Interviewer: The target is the phenylacetic acid degradation protein from Paracoccus: MGIRILHADRDAVAATMPAVEGLSNRNGVLHGGAIMGLADHVGGTAATINLGPGQATTTLESKTNFLRPIRIGDTAHARCVALHRGRTAMIWQTTITRDDGKVAAIVTQTQMILEWRDGG

The starting nanobody, numbered sequentially, is: QVKLEESGGGSVQAGGSLRLSCAASGHIGKDYAMGWFRQVPGKEREGVARIIVRFDVSWYADSVRDRFTISQDNAKNTVYLQMNSLKLEDTAIYYCTLVDTSGFSSYSGKEVWGQGTQVTVSS

Modelled complex:
Amino acid sequence: MGIRILHADRDAVAATMPAVEGLSNRNGVLHGGAIMGLADHVGGTAATINLGPGQATTTLESKTNFLRPIRIGDTAHARCVALHRGRTAMIWQTTITRDDGKVAAIVTQTQMILEWRDGG
Amino acid sequence: QVKLEESGGGSVQAGGSLRLSCAASGHIGKDYAMGWFRQVPGKEREGVARIIVRFDVSWYADSVRDRFTISQDNAKNTVYLQMNSLKLEDTAIYYCTLVDTSGFSSYSGKEVWGQGTQVTVSS
Repeated sequence: MGIRILHADRDAVAATMPAVEGLSNRNGVLHGGAIMGLADHVGGTAATINLGPGQATTTLESKTNFLRPIRIGDTAHARCVALHRGRTAMIWQTTITRDDGKVAAIVTQTQMILEWRDGG
Repeated sequence: QVKLEESGGGSVQAGGSLRLSCAASGHIGKDYAMGWFRQVPGKEREGVARIIVRFDVSWYADSVRDRFTISQDNAKNTVYLQMNSLKLEDTAIYYCTLVDTSGFSSYSGKEVWGQGTQVTVSS
């Protein structure tokens, strides 16, 4: 999918994904599935960075609002930030923008935190 | 198979320092985390520190924050735990761990464990 992580730390993950023909729908715009894949990648990365040793995560819920098309030839810009970091759950929000800076999608994910009881 | 070789344990007086090393060998992917657990006999294992190797991002337990530093040498697949201002409570067996992180979640497999190295802090 051509996803490139530009920045990753405990508080934020930023990435890009070029809108190429292979990711197009029939209307010459970036497929909604590719947008969801980009968000899953950055949200999963953010969650993993925030786990300690012996912890795992799984996605409980993910919701996407598609707001504007991204045309082929543009680039999708993702920025993922935490809305909540609790002991048992985290909520991550990814805002996806176009090269013109306009918001194309907003994704909110709930990530559950699981413990390995045997310590591995 | 991944193997972990730990070194650097020993005895030190309170307020002193030790540096632990852990070298990983074998079939290692490009996206992994390395870290340290510790265990006091009769108690459950406690996570100490972890580094996400690709991003050079570290995690610390609250009990060791600002006293311990995890770092890496990517060329050698080696991580170090610098332990400063050691306290009696830091006495434990320290285990190096490695986990594959390539799947977004921590599902690539179970953590691989070293055999442990004793750290003893005395007054």

Designer: Every structure and binding effect here is predicted by computation, not measured.

Interviewer: The first round changes the binder's R to I at position 54 and V to E at position 57. What happens?

Designer: The pair is predicted to be very harmful, leaving no reliable pose. Binder R54 only grazed target I5, while V57 lay against target D9 and I49. Glutamate there may be repelled by D9, though neither substitution is tested alone.

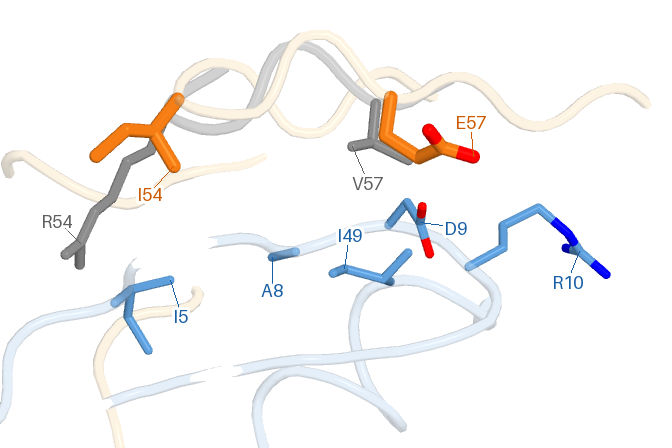
Binder substitutions at positions 54 and 57, old side chains gray and new orange, with target I5, D9 and I49 in blue. Here and below, any dashes link polar atoms that lie close in one sampled model; a bond that most other predictions lack is treated as absent in the text.

Interviewer: What about G to P at position 29 and E to Y at position 111?

Designer: They are predicted to be harmless but bring no gain, so the baseline stays. Position 29 makes no lasting contact either way, and tyrosine preserves glutamate's hydrogen bond to the target's G54 backbone.

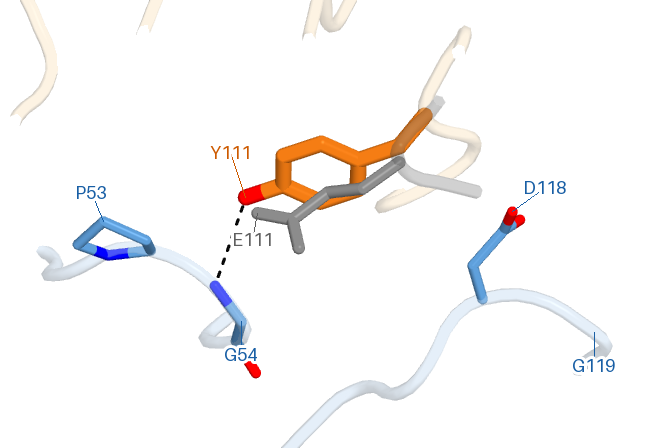
E to Y at position 111, near target P53 and G54.

Interviewer: Next come V to E at position 99, F to H at 104, S to D at 105 and S to A at 106.

Designer: This set is predicted to be helpful and becomes the baseline. Position 104 gives up its packing against target H41 and G44, but binder A106 forms a backbone-to-backbone hydrogen bond with target T57, and binder I52 reaches target T48. Pairing with that strand at T57 may outweigh the loss.

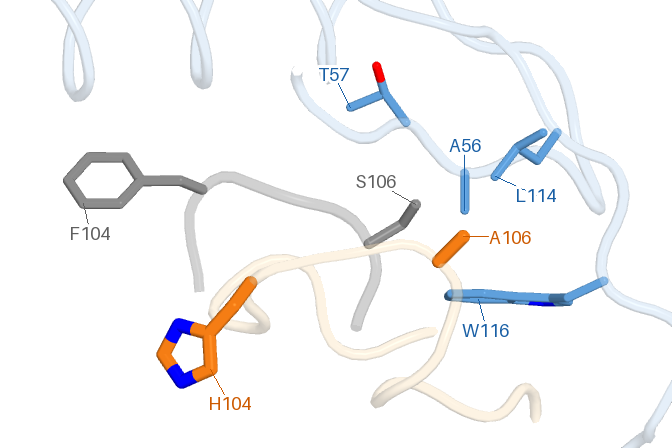
Substitutions at positions 104 and 106, the old binder overlaid on the new pose, near target A56 and T57.

Interviewer: And I to L at position 52, S to N at 58, W to R at 59 and K to H at 110?

Designer: The prediction is neutral, and none is kept. Leucine covers target T48 and I49 as isoleucine did. Arginine trades tryptophan's contact with target P53 for a hydrogen bond to the N50 backbone, perhaps offsetting packing lost elsewhere.

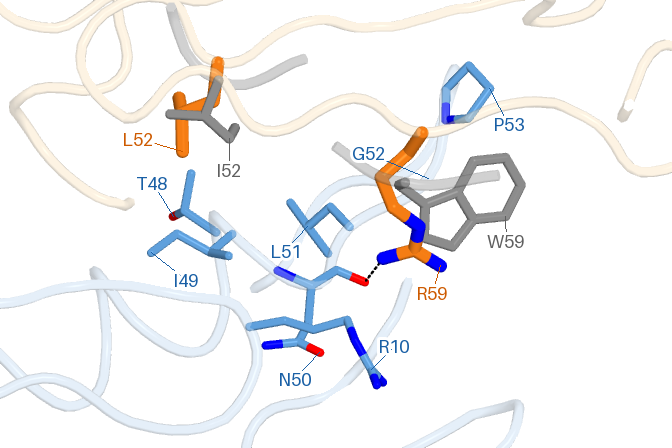
Substitutions at positions 52 and 59, along target T48 to P53.

Interviewer: How do F to Y at position 55 and S to L at 58 fare?

Designer: They are predicted to be strongly harmful. The ring keeps target I5, A8 and I49 but loses T45, and contacts with target T48 and L51 also go. Position 58 still just brushes target R10. The added hydroxyl may suit this largely nonpolar patch poorly, though leucine could contribute.

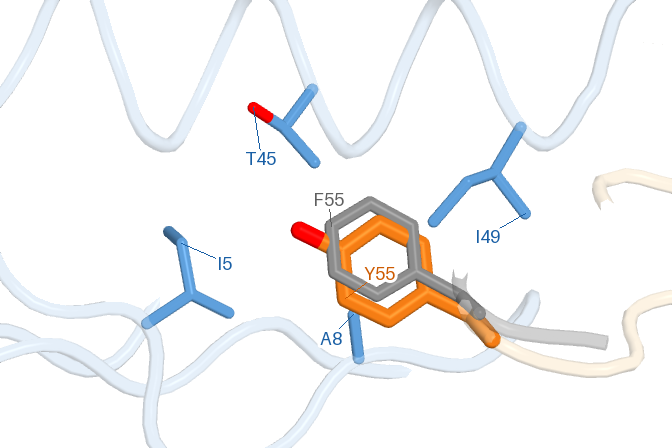
F to Y at position 55, among target I5, A8, T45 and I49.

Interviewer: What of F to V at position 55 with A to F at 106?

Designer: Severe harm is predicted, with no dependable complex. Valine may be too short to replace the ring, while phenylalanine could crowd the backbone bond to target T57.

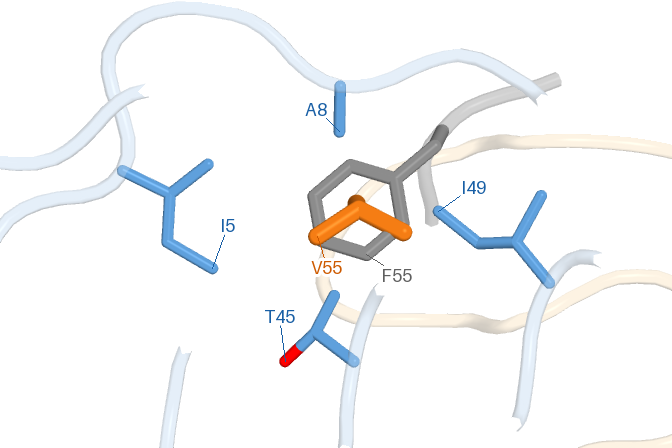
F to V at position 55, with target I5, A8, T45 and I49.

Interviewer: Then R to Y at position 50 and E to M at 111?

Designer: This round is predicted to be very harmful, and the binder's placement becomes uncertain. Arginine hydrogen-bonded to the target backbone at T48 and L51, and glutamate at G54. The replacements probably cannot reproduce that network.

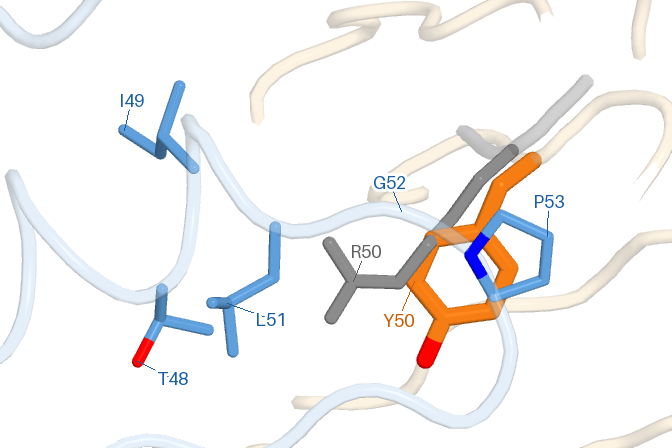
R to Y at position 50, near target T48, L51 and P53.

Interviewer: Consider F to N at position 55 and V to I at 57.

Designer: These too are predicted to be highly harmful, with no trustworthy pose. Small, polar asparagine seems a poor partner for target I5, A8 and I49. The effect of extra bulk beside target D9 and R10 cannot be separated out.

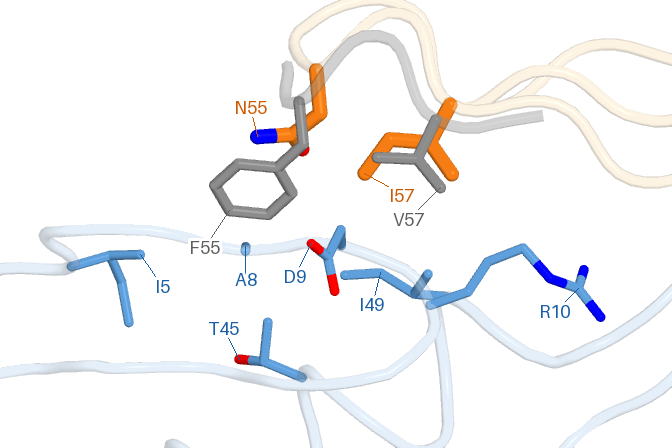
Substitutions at positions 55 and 57, near target I5, D9 and I49.

Interviewer: And F to E at position 55 with V to Y at 57?

Designer: Again the prediction is very harmful, and no clear binding mode emerges. Plausible causes are a charge on the nonpolar patch that phenylalanine covered and a large ring where valine fitted.

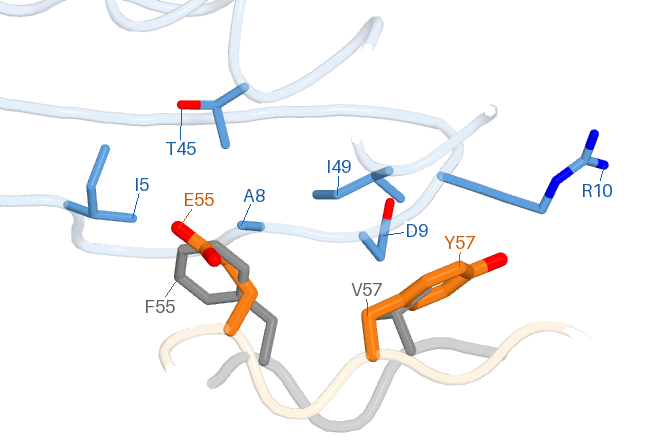
Substitutions at positions 55 and 57, beside target A8, R10 and I49.

Interviewer: What follows from R to H at position 50 and E to D at 111?

Designer: They are predicted to be harmful. Histidine keeps the hydrogen bond to target L51 but not T48. Aspartate loses the bond to target G54, although binder E99 takes it over, and binder I52 loses its packing. Both replacements may lack reach.

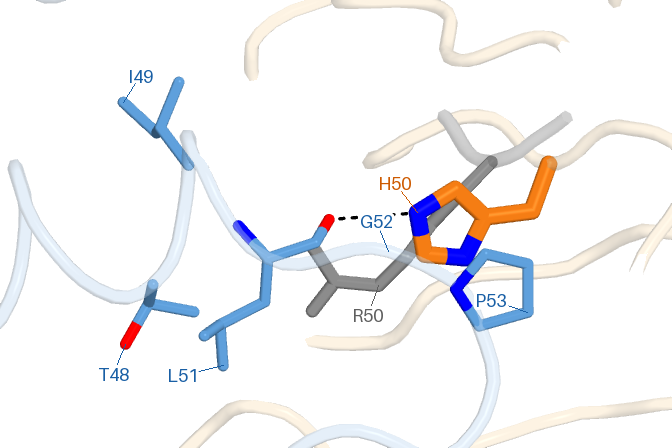
R to H at position 50, near target T48, L51 and P53.

Interviewer: How about I to L at position 52 and F to M at 55?

Designer: That pair is also expected to be harmful. Leucine retains target T48 and I49, whereas methionine holds T45 and I49 but misses I5 and A8. Binder V57 also leaves target D9 and R10. The ring seems better at bridging the target's helix and strand.

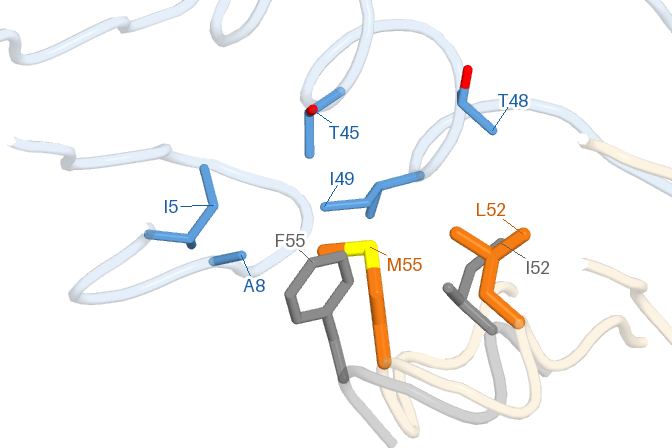
Substitutions at positions 52 and 55, with target I5, A8, T48 and I49.

Interviewer: Next are R to P at position 50, Y to R at 107, K to M at 110 and V to T at 112.

Designer: Together they are predicted to be very harmful, giving no credible pose. Proline cannot donate arginine's hydrogen bonds and may distort the binder. The other three positions had little or no target contact but could still matter.

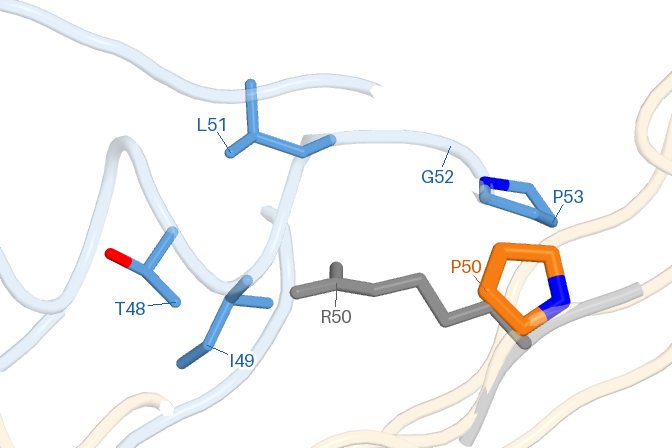
R to P at position 50, overlaid on the baseline pose near target T48 and L51.

Interviewer: What about G to Y at position 109 and E to I at 111?

Designer: They are predicted to be helpful, and both enter the baseline. Glycine scarcely reached target W116, whereas tyrosine rests against G54, A56 and W116. Isoleucine stays on W116, and binder E99 inherits the hydrogen bond to target G54. Burying more surface while preserving that bond may explain the gain.

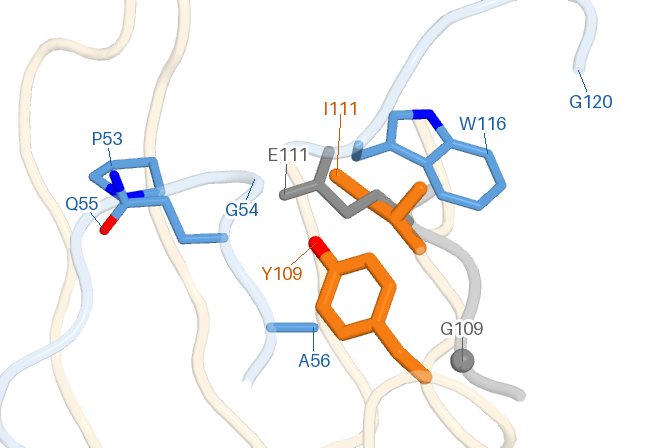
Substitutions at positions 109 and 111, around target G54, A56 and W116.

Interviewer: And S to R at position 58 with A to M at 106?

Designer: Harmless but no better is the prediction, so neither stays. Methionine keeps the backbone bond to target T57 and adds packing against target T58 and L114, while arginine finds no steady partner. The contacts don't explain why the extra packing earns nothing.

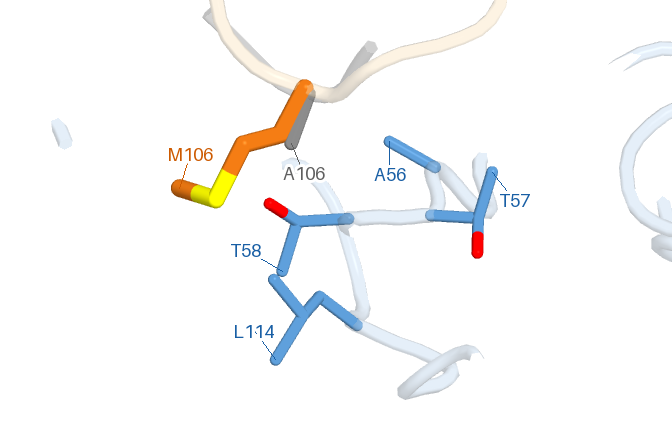
A to M at position 106, beside target T57, T58 and L114.

Interviewer: Then I to V at position 52 and S to T at 58?

Designer: This pair is predicted to be helpful and is carried forward. Valine still meets target I49, and binder T58 turns a glancing contact with target R10 into a backbone hydrogen bond. That may contribute, although binder H104 loses hydrogen bonds to target T45 and T48.

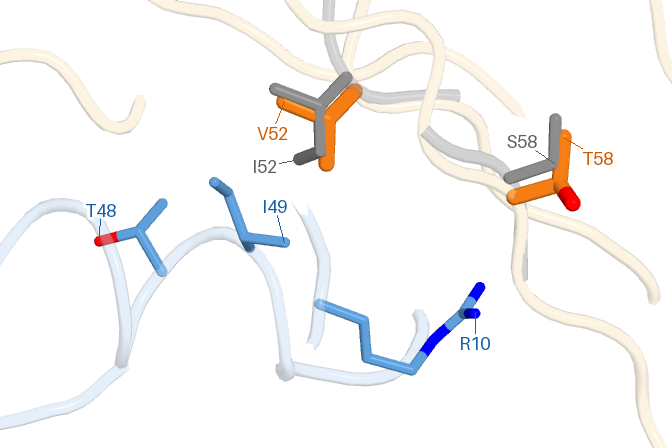
Substitutions at positions 52 and 58, near target R10, T48 and I49.

Interviewer: Take F to L at position 55, T to V at 101, D to L at 105 and Y to D at 109.

Designer: The set is predicted to be very harmful. Binder L55 misses target I5 and T45, D109 loses all of tyrosine's packing, and binder E99 lets go of target P53 and G54. Valine keeps target T48. Removing both aromatic rings is a likely cause.

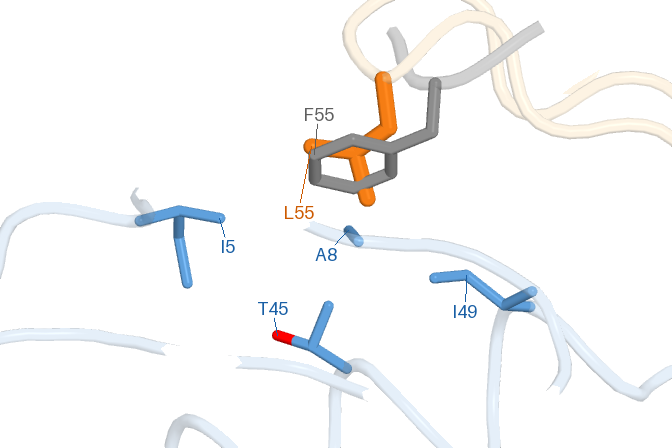
F to L at position 55, among target I5, A8, T45 and I49.

Interviewer: What of E to Q at position 99, D to N at 105, Y to L at 109 and I to Y at 111?

Designer: They come out as harmful in the prediction. Binder Y111 gains hydrogen bonds to the target backbone at G54 and Q55, and glutamine bonds to Q55 instead of G54. But leucine touches only target A56, and the bond to target R10 disappears, perhaps outweighing the gains.

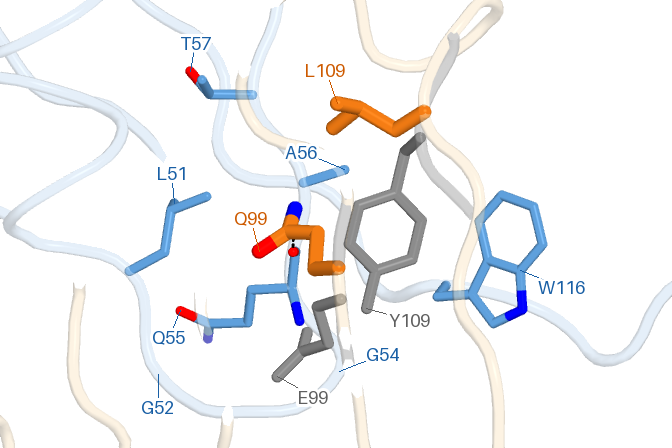
Substitutions at positions 99 and 109, near target G54, Q55, A56 and W116.

Interviewer: And T to E at position 58 with Y to L at 109?

Designer: This round is predicted to be harmful. The backbone bond to target R10 survives. Leucine keeps target A56 and W116 but loses G54, and binder E99 slips off target P53, suggesting that tyrosine's broad ring fits better.

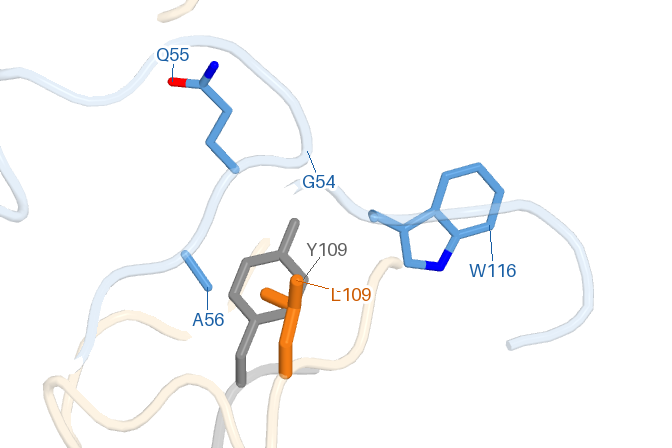
Y to L at position 109, beside target G54, A56 and W116.

Interviewer: Which design comes out best?

Designer: The one combining rounds 3, 13 and 15, predicted to bind far better than the start, with a confidently modelled interface: QVKLEESGGGSVQAGGSLRLSCAASGHIGKDYAMGWFRQVPGKEREGVARIVVRFDVTWYADSVRDRFTISQDNAKNTVYLQMNSLKLEDTAIYYCTLEDTSGHDAYSYKIVWGQGTQVTVSS

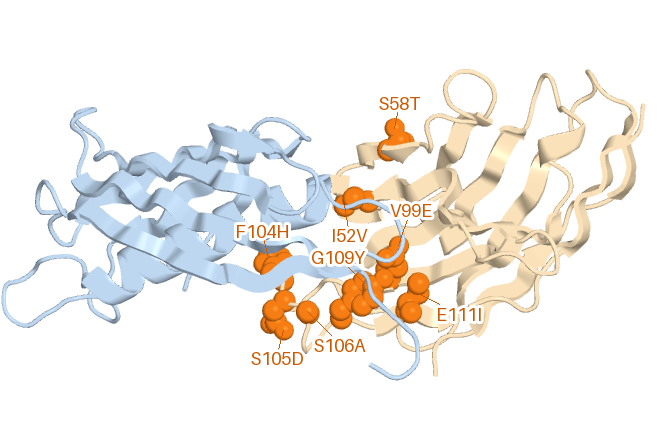
The whole final complex, target pale blue and binder pale orange, with side chains that differ from the start as orange spheres.

Interviewer: So what does this target want from a binder?

Designer: The predictions favor two aromatic anchors: binder F55 across target I5, A8, T45 and I49, and binder Y109 against target G54, A56 and W116. They also favor hydrogen bonds to the target's backbone, from the long R50 side chain to target T48 and L51, from E99 to target G54, and from the A106 backbone to target T57. Binder T58 adds a backbone bond to target R10.

Nonpolar binder residues fill in around these: compact V52 and V57 on target I49, F37 and W59 on target P53, and I111 on target W116. Because substitutions come in groups, individual roles remain inferences. Still, every round replacing binder F55, R50 or Y109 is predicted to be harmful, as is every round adding charge or bulk at binder position 57, so those are the changes to avoid.